# Substitutions in a minibinder against CcmA

The starting design is a 70-residue minibinder that sits strand to strand against its target, CcmA, a Bacteroidota protein involved in cell shape determination. All structures and changes in binding here are computed, with none measured experimentally.

Target sequence: MRNSKSKSKSDHSIESQPIDTVIGTDILFKGDIRGESIIRVDGTVEGNLSLSKGIVVGEKAKVTGNLKSDRIIIYGSISGDIECKELNIKSSGTVNGNIQADNVEIEMGGKYNGNLSMQPSPPLHRQKTKKTAESNG

Starting binder: GPPPAGTWTLRLNGIGLEAWLLPDGSPRVVYDDPDVEVRVREEDGVIILEIDMPDRVITLRLRLRSAAEQ

Computed backbone of the complex, before any changes:
């Protein structure tokens, strides 16, 4: 084997990795789940999820409670607080609650309502004027 | 005429915000809080919002659904 060619384009981060726990569509789970792996939720969860490697919330899922992970991908509905490094709200996703994350990306159609915090920053300046921002190319 | 390319409707930190992409690819944003400055730019099909509030700065990425990358 002299050369390796990287032609694989199917490498996805947490979505291509084995998922150790799945909450199925017809499941209502009440309680907290903690771990260091990836969970996929397709059903209803009432409680807190703390899974350091990843949380994927499926399109039909509803989670009420707090989520903590390095990366969280939301196709369904979340009511509660989210703490992560990377948050992806997909086009079908809805989040109501507070977010603390290093990176937040919202796909067109995704919805967010709540307080978002990425890092403390000092107040730089304040202007009490009405503003509409436009892109400048 | 044709509808906009897409719309994000967000309420964050008490600020009502709508963002969209015009047909020519130019991003637009409107918001309802006079104590906030929002700067908008576009990078590779992603709208970048820099939201400068009295107590923090937030950078938010808004991606078009179904980025057609092969």
């Amino acid at each position: 084997m002299r050369n390796s060619k990287s032609k694989s384009k199917s490498d996805h981060s947490i979505e291509s990795q084995p998922i150790d726990t799945v909450i199925g569509t017809d499941i209502l789970f009440k309680g907290d789940i903690r771990g260091e792996s990836i969970i996929r939720v397709d059903g209803t969860v009432e409680g807190n999820l703390s899974l350091s490697k990843g949380i994927v919330v499926g399109e039909k899922a509803k989670v009420t409670g707090n989520l903590k992970s390095d990366r969280i991908i939301i196709y369904g509905s979340i009511s509660g607080d989210i703490e992560c490094k990377e948050l992806n709200i997909k086009s079908s996703g809805t989040v109501n609650g507070n977010i603390q994350a290093d990176n937040v990306e919202i796909e067109m159609g995704g919805k967010y309502n709540g307080n978002l915090s990425m890092q403390p920053s000092p107040p730089l300046h304040r202007q009490k004027t009405k503003k509409t921002a436009e892109s400048n190319g | 005429g044709p509808p906009p390319a897409g719309t994000w409707t967000l309420r964050l930190n008490g600020i009502g915000l709508e963002a969209w992409l015009l047909p020519d690819g130019s991003p637009r944003v409107v918001y309802d809080d006079p104590d906030v400055e929002v700067r908008v730019r576009e990078e590779d099909g992603v709208i970048i919002l820099e939201i400068d509030m009295p107590d923090r700065v937030i950078t938010l990425r808004l991606r078009l659904r179904s980025a057609a990358e092969q």

Binder strand 1 and the following loop pair with the backbone of target Tyr112 and Gly114, while strand 6 pairs with target Val104, Ile106 and Met108. Binder Trp8, Leu10, Leu12, Ile58, Leu60 and Leu62 cover a hydrophobic surface running from target Val104 to Met118. Each variant is built on the best design so far, called the working design.

## p.Tyr31Arg and p.Val40Leu

This pair is predicted to underperform the starting design and is dropped. Binder position 31 has no steady target contact either way, and Leu40 loses the packing of Val40 against target Glu134 and Ser135. The pose shifts, and a new backbone hydrogen bond from binder Thr7 to target Gly109 apparently does not compensate.

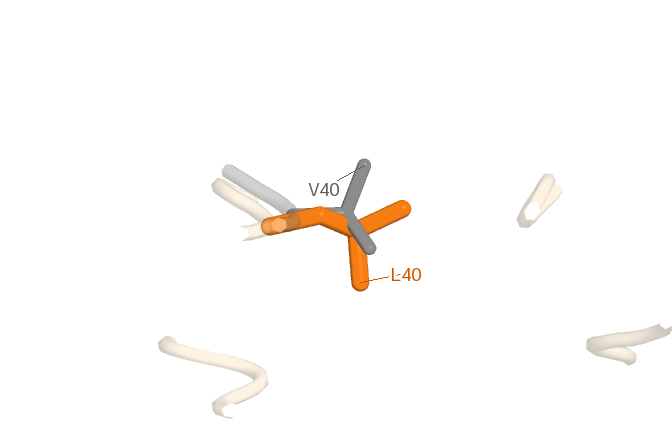
Binder p.Val40Leu, with the old side chain gray and the new one orange; target residues, blue in close-ups, are too distant to be drawn here. Each close-up shows one of several predicted models, with close polar atoms joined by dashes; some don't hold up in repeat predictions, and the text doesn't count them.

## p.Arg28Thr and p.Arg65Tyr

With p.Arg28Thr and p.Arg65Tyr, predicted affinity falls sharply, and the variant cannot be placed reliably on the target. Binder Arg28 only grazes target Glu134, and Arg65 only brushes target Ser91, Glu107 and Met108. Such light contacts do not explain so large a loss.

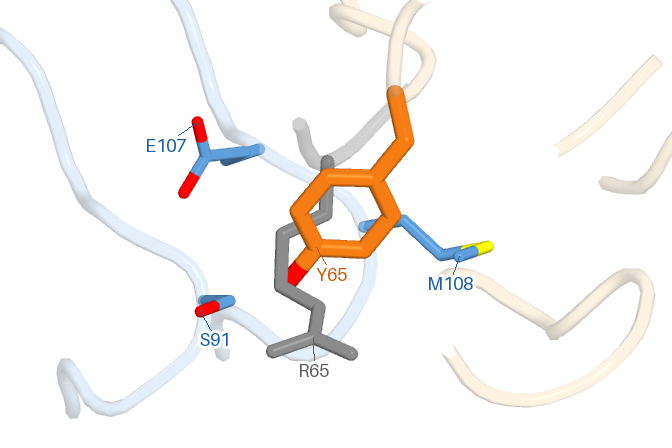
Binder p.Arg65Tyr beside target Ser91, Glu107 and Met108.

## p.Trp8Tyr

Under p.Trp8Tyr, the modelled interface becomes much weaker, with no dependable pose. Binder Trp8 lies against target Ile106, Glu107 and Met108 and hydrogen-bonds to the backbone there. Tyrosine is also aromatic and can donate a hydrogen bond, but its smaller ring and differently placed donor probably cannot do both jobs at once.

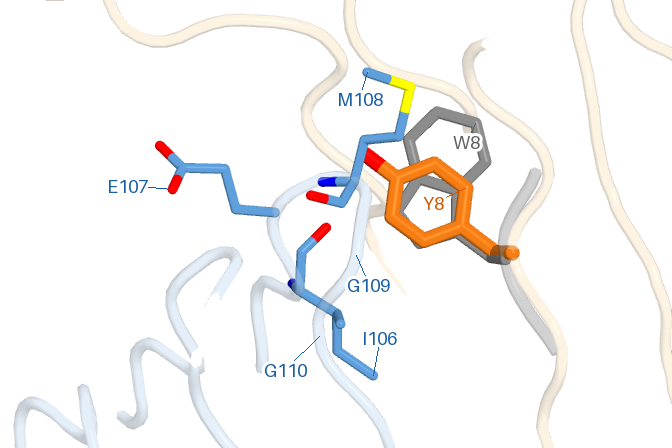
Binder p.Trp8Tyr with target Ile106 through Gly110.

## p.Glu37Gln and p.Arg56Gln

These substitutions are predicted to outperform the starting design, and both enter the working design. Binder Arg56 only skims target Leu116 and Ser117, whereas Gln56, in a shifted pose, hydrogen-bonds to the backbone of target Leu116 and Met118 and rests against Gln119.

An amide suits exposed backbone because it can both donate and accept hydrogen bonds. Binder position 37 has no steady contact before or after, though a contribution from it cannot be excluded.

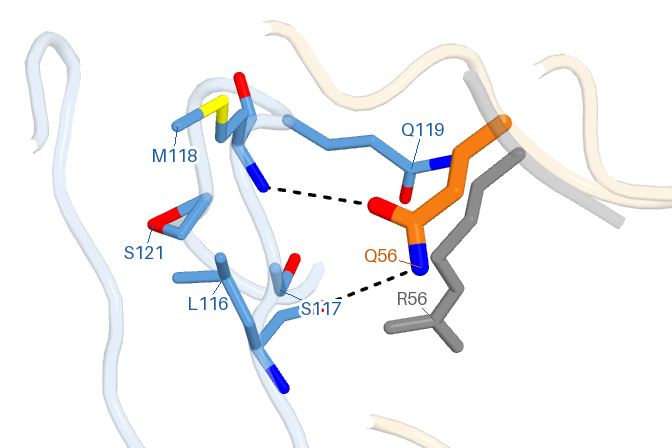
Binder p.Arg56Gln near target Leu116, Ser117, Met118 and Gln119.

## p.Trp8Tyr and p.Asn13Arg

Combining p.Trp8Tyr with p.Asn13Arg takes computed affinity far below that of the working design and leaves the pose uncertain. Binder Asn13 ordinarily bonds to the backbone of target Gly114 and Leu116 and leans on Asn115. Since p.Trp8Tyr is already very costly alone, this variant says little about arginine at position 13.

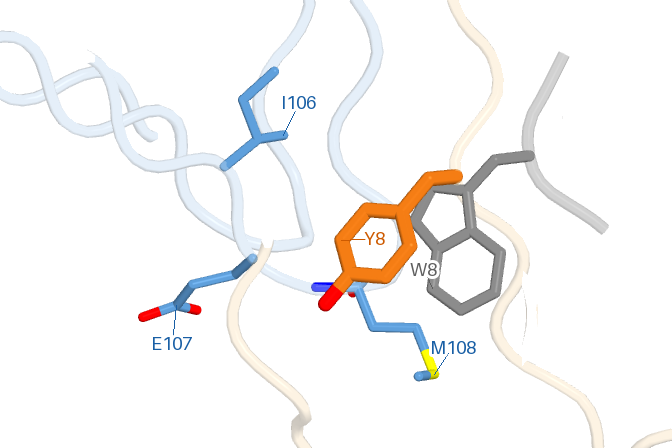
Binder p.Trp8Tyr beside target Ile106, Glu107 and Met108.

## p.Trp8Phe and p.Thr59Val

Under p.Trp8Phe and p.Thr59Val, the interface is expected to weaken, so neither is kept. Binder Phe8 still meets target Glu107 and Met108 but loses the packing and hydrogen bond to Ile106, plausibly because its ring is smaller and has no donor.

Binder position 59 remains marginal to the interface. As the pose shifts, binder Leu12 reaches target Leu116, and binder Gln56 trades target Gln119 for Ser117.

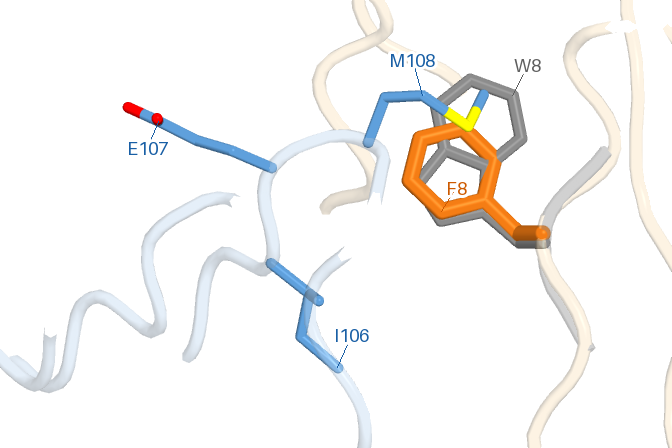
Binder p.Trp8Phe with target Ile106, Glu107 and Met108.

## p.Leu12Tyr and p.Arg63Phe

This set is predicted to underperform the working design by a wide margin, and no trustworthy pose emerges. Binder Leu12 normally sits against target Tyr112, while binder Arg63 lies along target Glu105 and Glu107 and forms a salt bridge with Glu105. Phenylalanine cannot make that bridge, and tyrosine may crowd position 12, so either could be responsible.

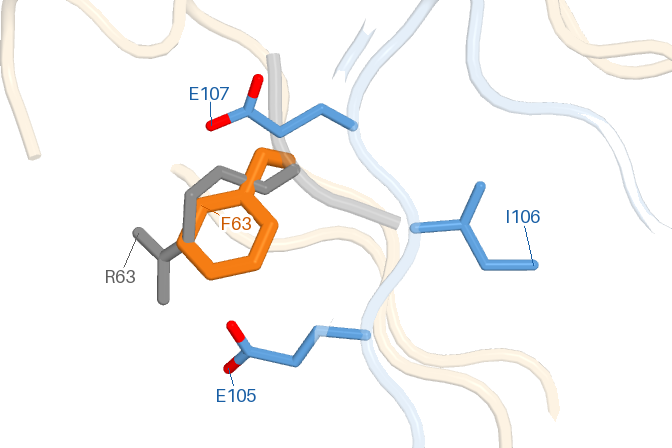
Binder p.Arg63Phe near target Glu105, Ile106 and Glu107.

## p.Ile58Val and p.Leu62Gln

With p.Ile58Val and p.Leu62Gln, modelled affinity drops steeply and the binder's placement is unresolved. In the working design, binder Ile58 covers target Leu116 and Met118, and binder Leu62 touches target Ile106. Shortening one and making the other polar probably erodes hydrophobic packing, though their effects cannot be separated.

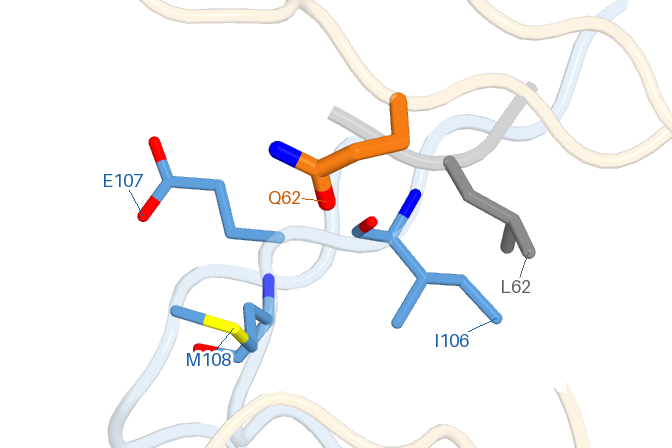
Binder p.Leu62Gln beside target Ile106, Glu107 and Met108.

## p.Leu62Val and p.Arg63Glu

Under p.Leu62Val and p.Arg63Glu, the predicted interface becomes far weaker, again without a reliable pose. Valine has less reach toward target Ile106, and glutamate puts a negative charge where binder Arg63 pairs with target Glu105. Repulsion is a reasonable explanation, but this variant does not isolate it.

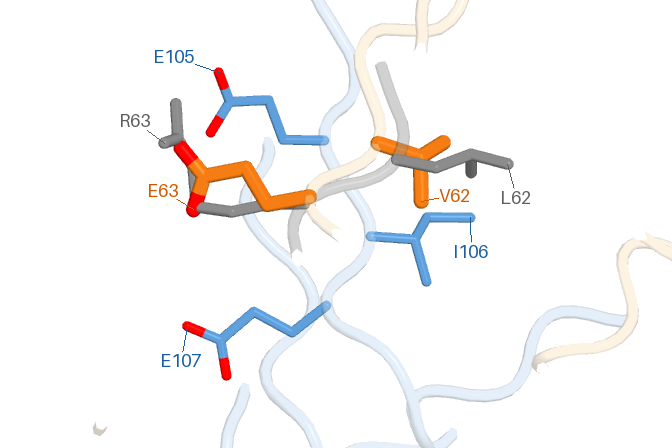
Binder p.Leu62Val and p.Arg63Glu with target Glu105, Ile106 and Glu107.

## p.Arg11Asn and p.Tyr31Trp

This pair is computed to outperform the working design, and both substitutions carry forward. Binder Asn11 preserves the backbone pairing with target Tyr112 and Gly114 and adds packing against Asn113, perhaps because a short amide fits neatly beside another.

Binder Trp31, like the tyrosine it replaces, has no steady target contact, although it could act through the fold. Elsewhere, binder Gln56 gains contact with target Ser117, and the backbone of binder Ser66 bonds to target Glu107.

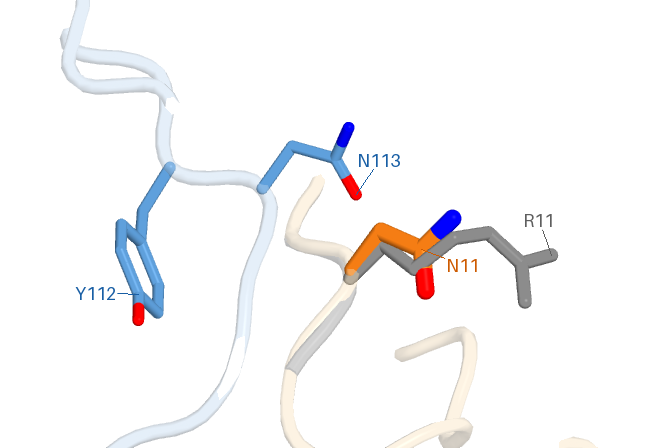
Binder p.Arg11Asn beside target Tyr112 and Asn113.

## p.Leu10Phe and p.Val57Phe

With p.Leu10Phe and p.Val57Phe, expected affinity decreases, and the working design stays. Binder Phe10 retains contact with target Ile106, while binder position 57 goes from grazing target Met118 to resting on Pro122.

The pose shifts, bringing binder Leu12 onto target Leu116 but pulling binder Leu62 off target Ile106. Binder Gln56 also loses target Ser117 and its bond to the Met118 backbone. The added bulk seems to disturb more than it contributes.

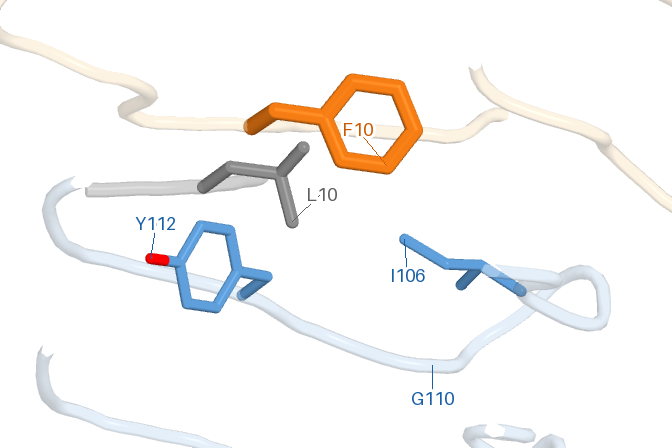
Binder p.Leu10Phe near target Ile106, Gly110 and Tyr112.

## p.Leu12Ile and p.Leu62Trp

Under p.Leu12Ile and p.Leu62Trp, the computed interface weakens greatly. Binder Ile12 keeps target Tyr112 and adds Leu116, binder position 62 moves from target Ile106 to Met108, and binder Leu10 gains target Tyr112.

In this shifted pose, however, binder Trp8 loses its bond to the target Ile106 backbone and its packing against Glu107, and binder Gln56 loses its bond to the target Leu116 backbone. Extra hydrophobic contact appears to be a poor exchange for those interactions.

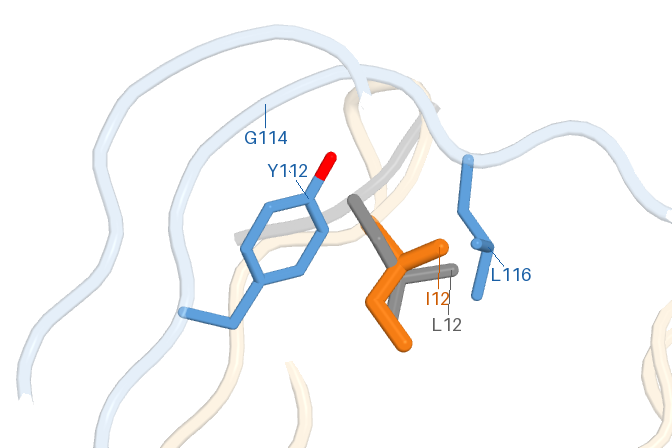
Binder p.Leu12Ile with target Tyr112, Gly114 and Leu116.

## p.Leu10Glu

The p.Leu10Glu variant is predicted to underperform the working design severely and has no convincing pose. Binder Leu10 lies against target Ile106, so the likely cost is burying a carboxylate on a nonpolar surface with nothing to replace its lost water.

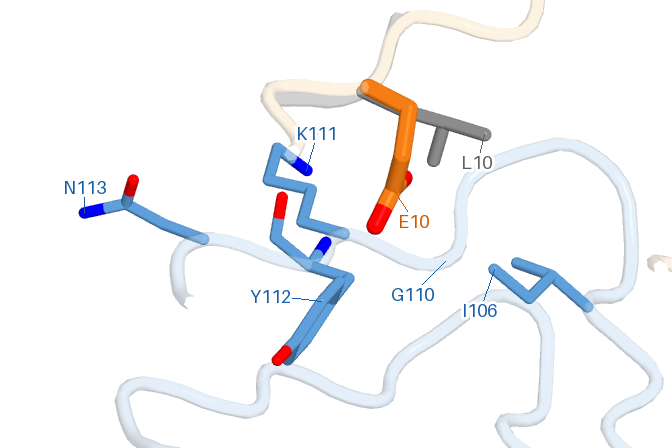
Binder p.Leu10Glu near target Ile106 and Gly110 through Asn113.

## p.Leu12Arg

With p.Leu12Arg, predicted affinity decreases drastically, and the complex cannot be modelled with confidence. Binder Leu12 offers a compact nonpolar surface to target Tyr112. Arginine is probably too long and too polar for that space.

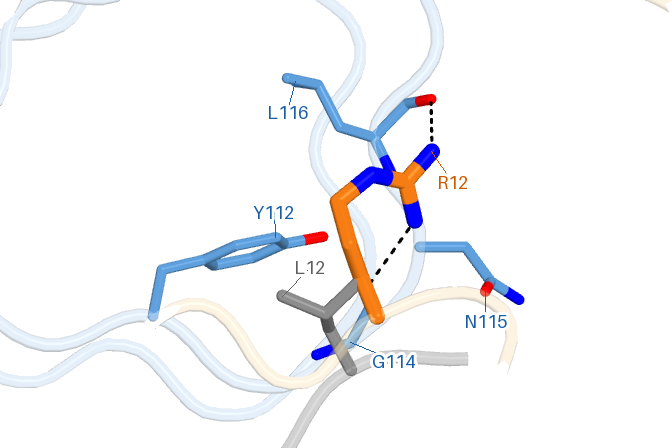
Binder p.Leu12Arg beside target Tyr112, Gly114, Asn115 and Leu116.

## p.Arg65Pro

Under p.Arg65Pro, the modelled interface becomes stronger, and the substitution joins the working design. Binder Arg65 hardly reaches target Glu107, whereas Pro65 settles against target Met108. Proline's nonpolar ring suits methionine and may also stiffen the loop.

The pose shifts, adding a backbone hydrogen bond between binder Thr7 and target Gly109. Binder Gln56 gives up target Ser117, and binder Ser66 loses its bond to target Glu107.

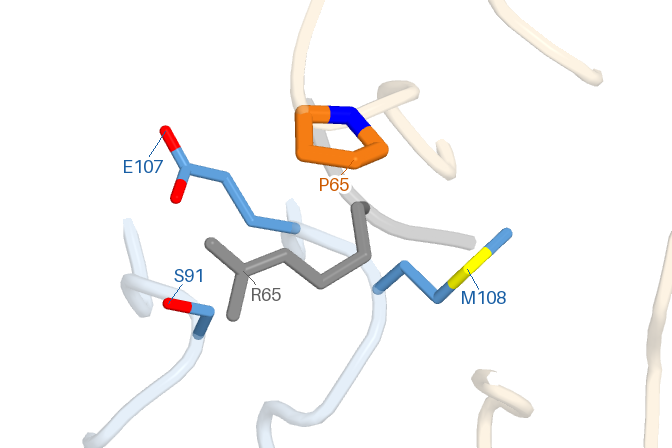
Binder p.Arg65Pro with target Ser91, Glu107 and Met108.

## p.Pro54Asn and p.Arg61Asn

This set is expected to underperform the working design and is not kept. Binder Asn61 retains the backbone pairing with target Val104 and Ile106 and the packing against Glu105, while binder position 54 goes from brushing target Arg126 to brushing Lys128. These local contacts do not explain the decline, although the pose shifts and binder Asn11 loses a hydrogen bond to target Asn113.

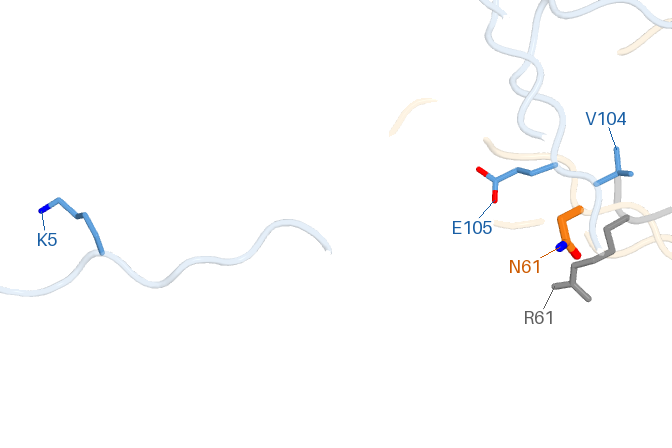
Binder p.Arg61Asn near target Lys5, Val104 and Glu105.

## The resulting design

The best design carries p.Arg11Asn, p.Tyr31Trp, p.Glu37Gln, p.Arg56Gln and p.Arg65Pro. It is predicted to bind far better than the start, with a confidently modelled interface in which binder Gln37 also touches target Thr129.

Final binder: GPPPAGTWTLNLNGIGLEAWLLPDGSPRVVWDDPDVQVRVREEDGVIILEIDMPDQVITLRLRLPSAAEQ

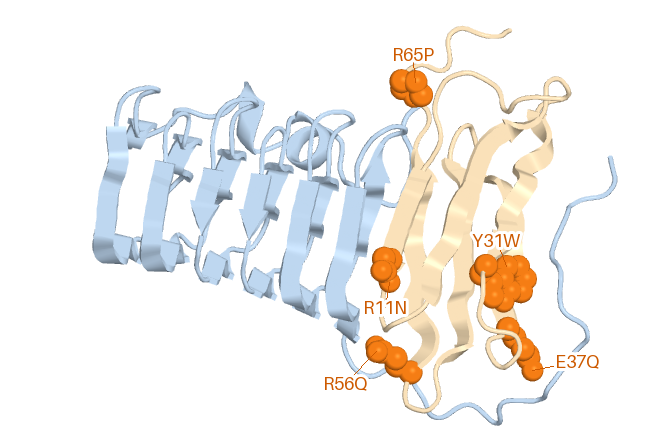
The whole final complex, with the target pale blue, the binder pale orange and side chains that differ from the start as orange spheres.

## What this target wants from a binder

The predictions favor backbone pairing along both target strands: binder positions 61 and 63 with target Val104, Ile106 and Met108, and binder positions 11 and 13 with target Tyr112 and Gly114. They also favor tryptophan at binder position 8, where it combines broad packing with hydrogen bonding to the target backbone.

Over the target's hydrophobic surface, the preferred design keeps leucines at 10, 12 and 60 and isoleucine at 58. It also keeps Leu62, although that residue has no steady contact in the final pose. Around the rim, the predictions favor binder Pro65 against target Met108 and, on evidence from paired substitutions only, amides at binder positions 11 and 56 and arginine at 63 opposite target Glu105.

The clearest things to avoid are tyrosine at binder position 8, glutamate at 10 and arginine at 12. The paired variants also caution against removing the positive charge at 63 or putting bulky aromatics at 10, 12 or 62, since new packing can come at the expense of existing hydrogen bonds.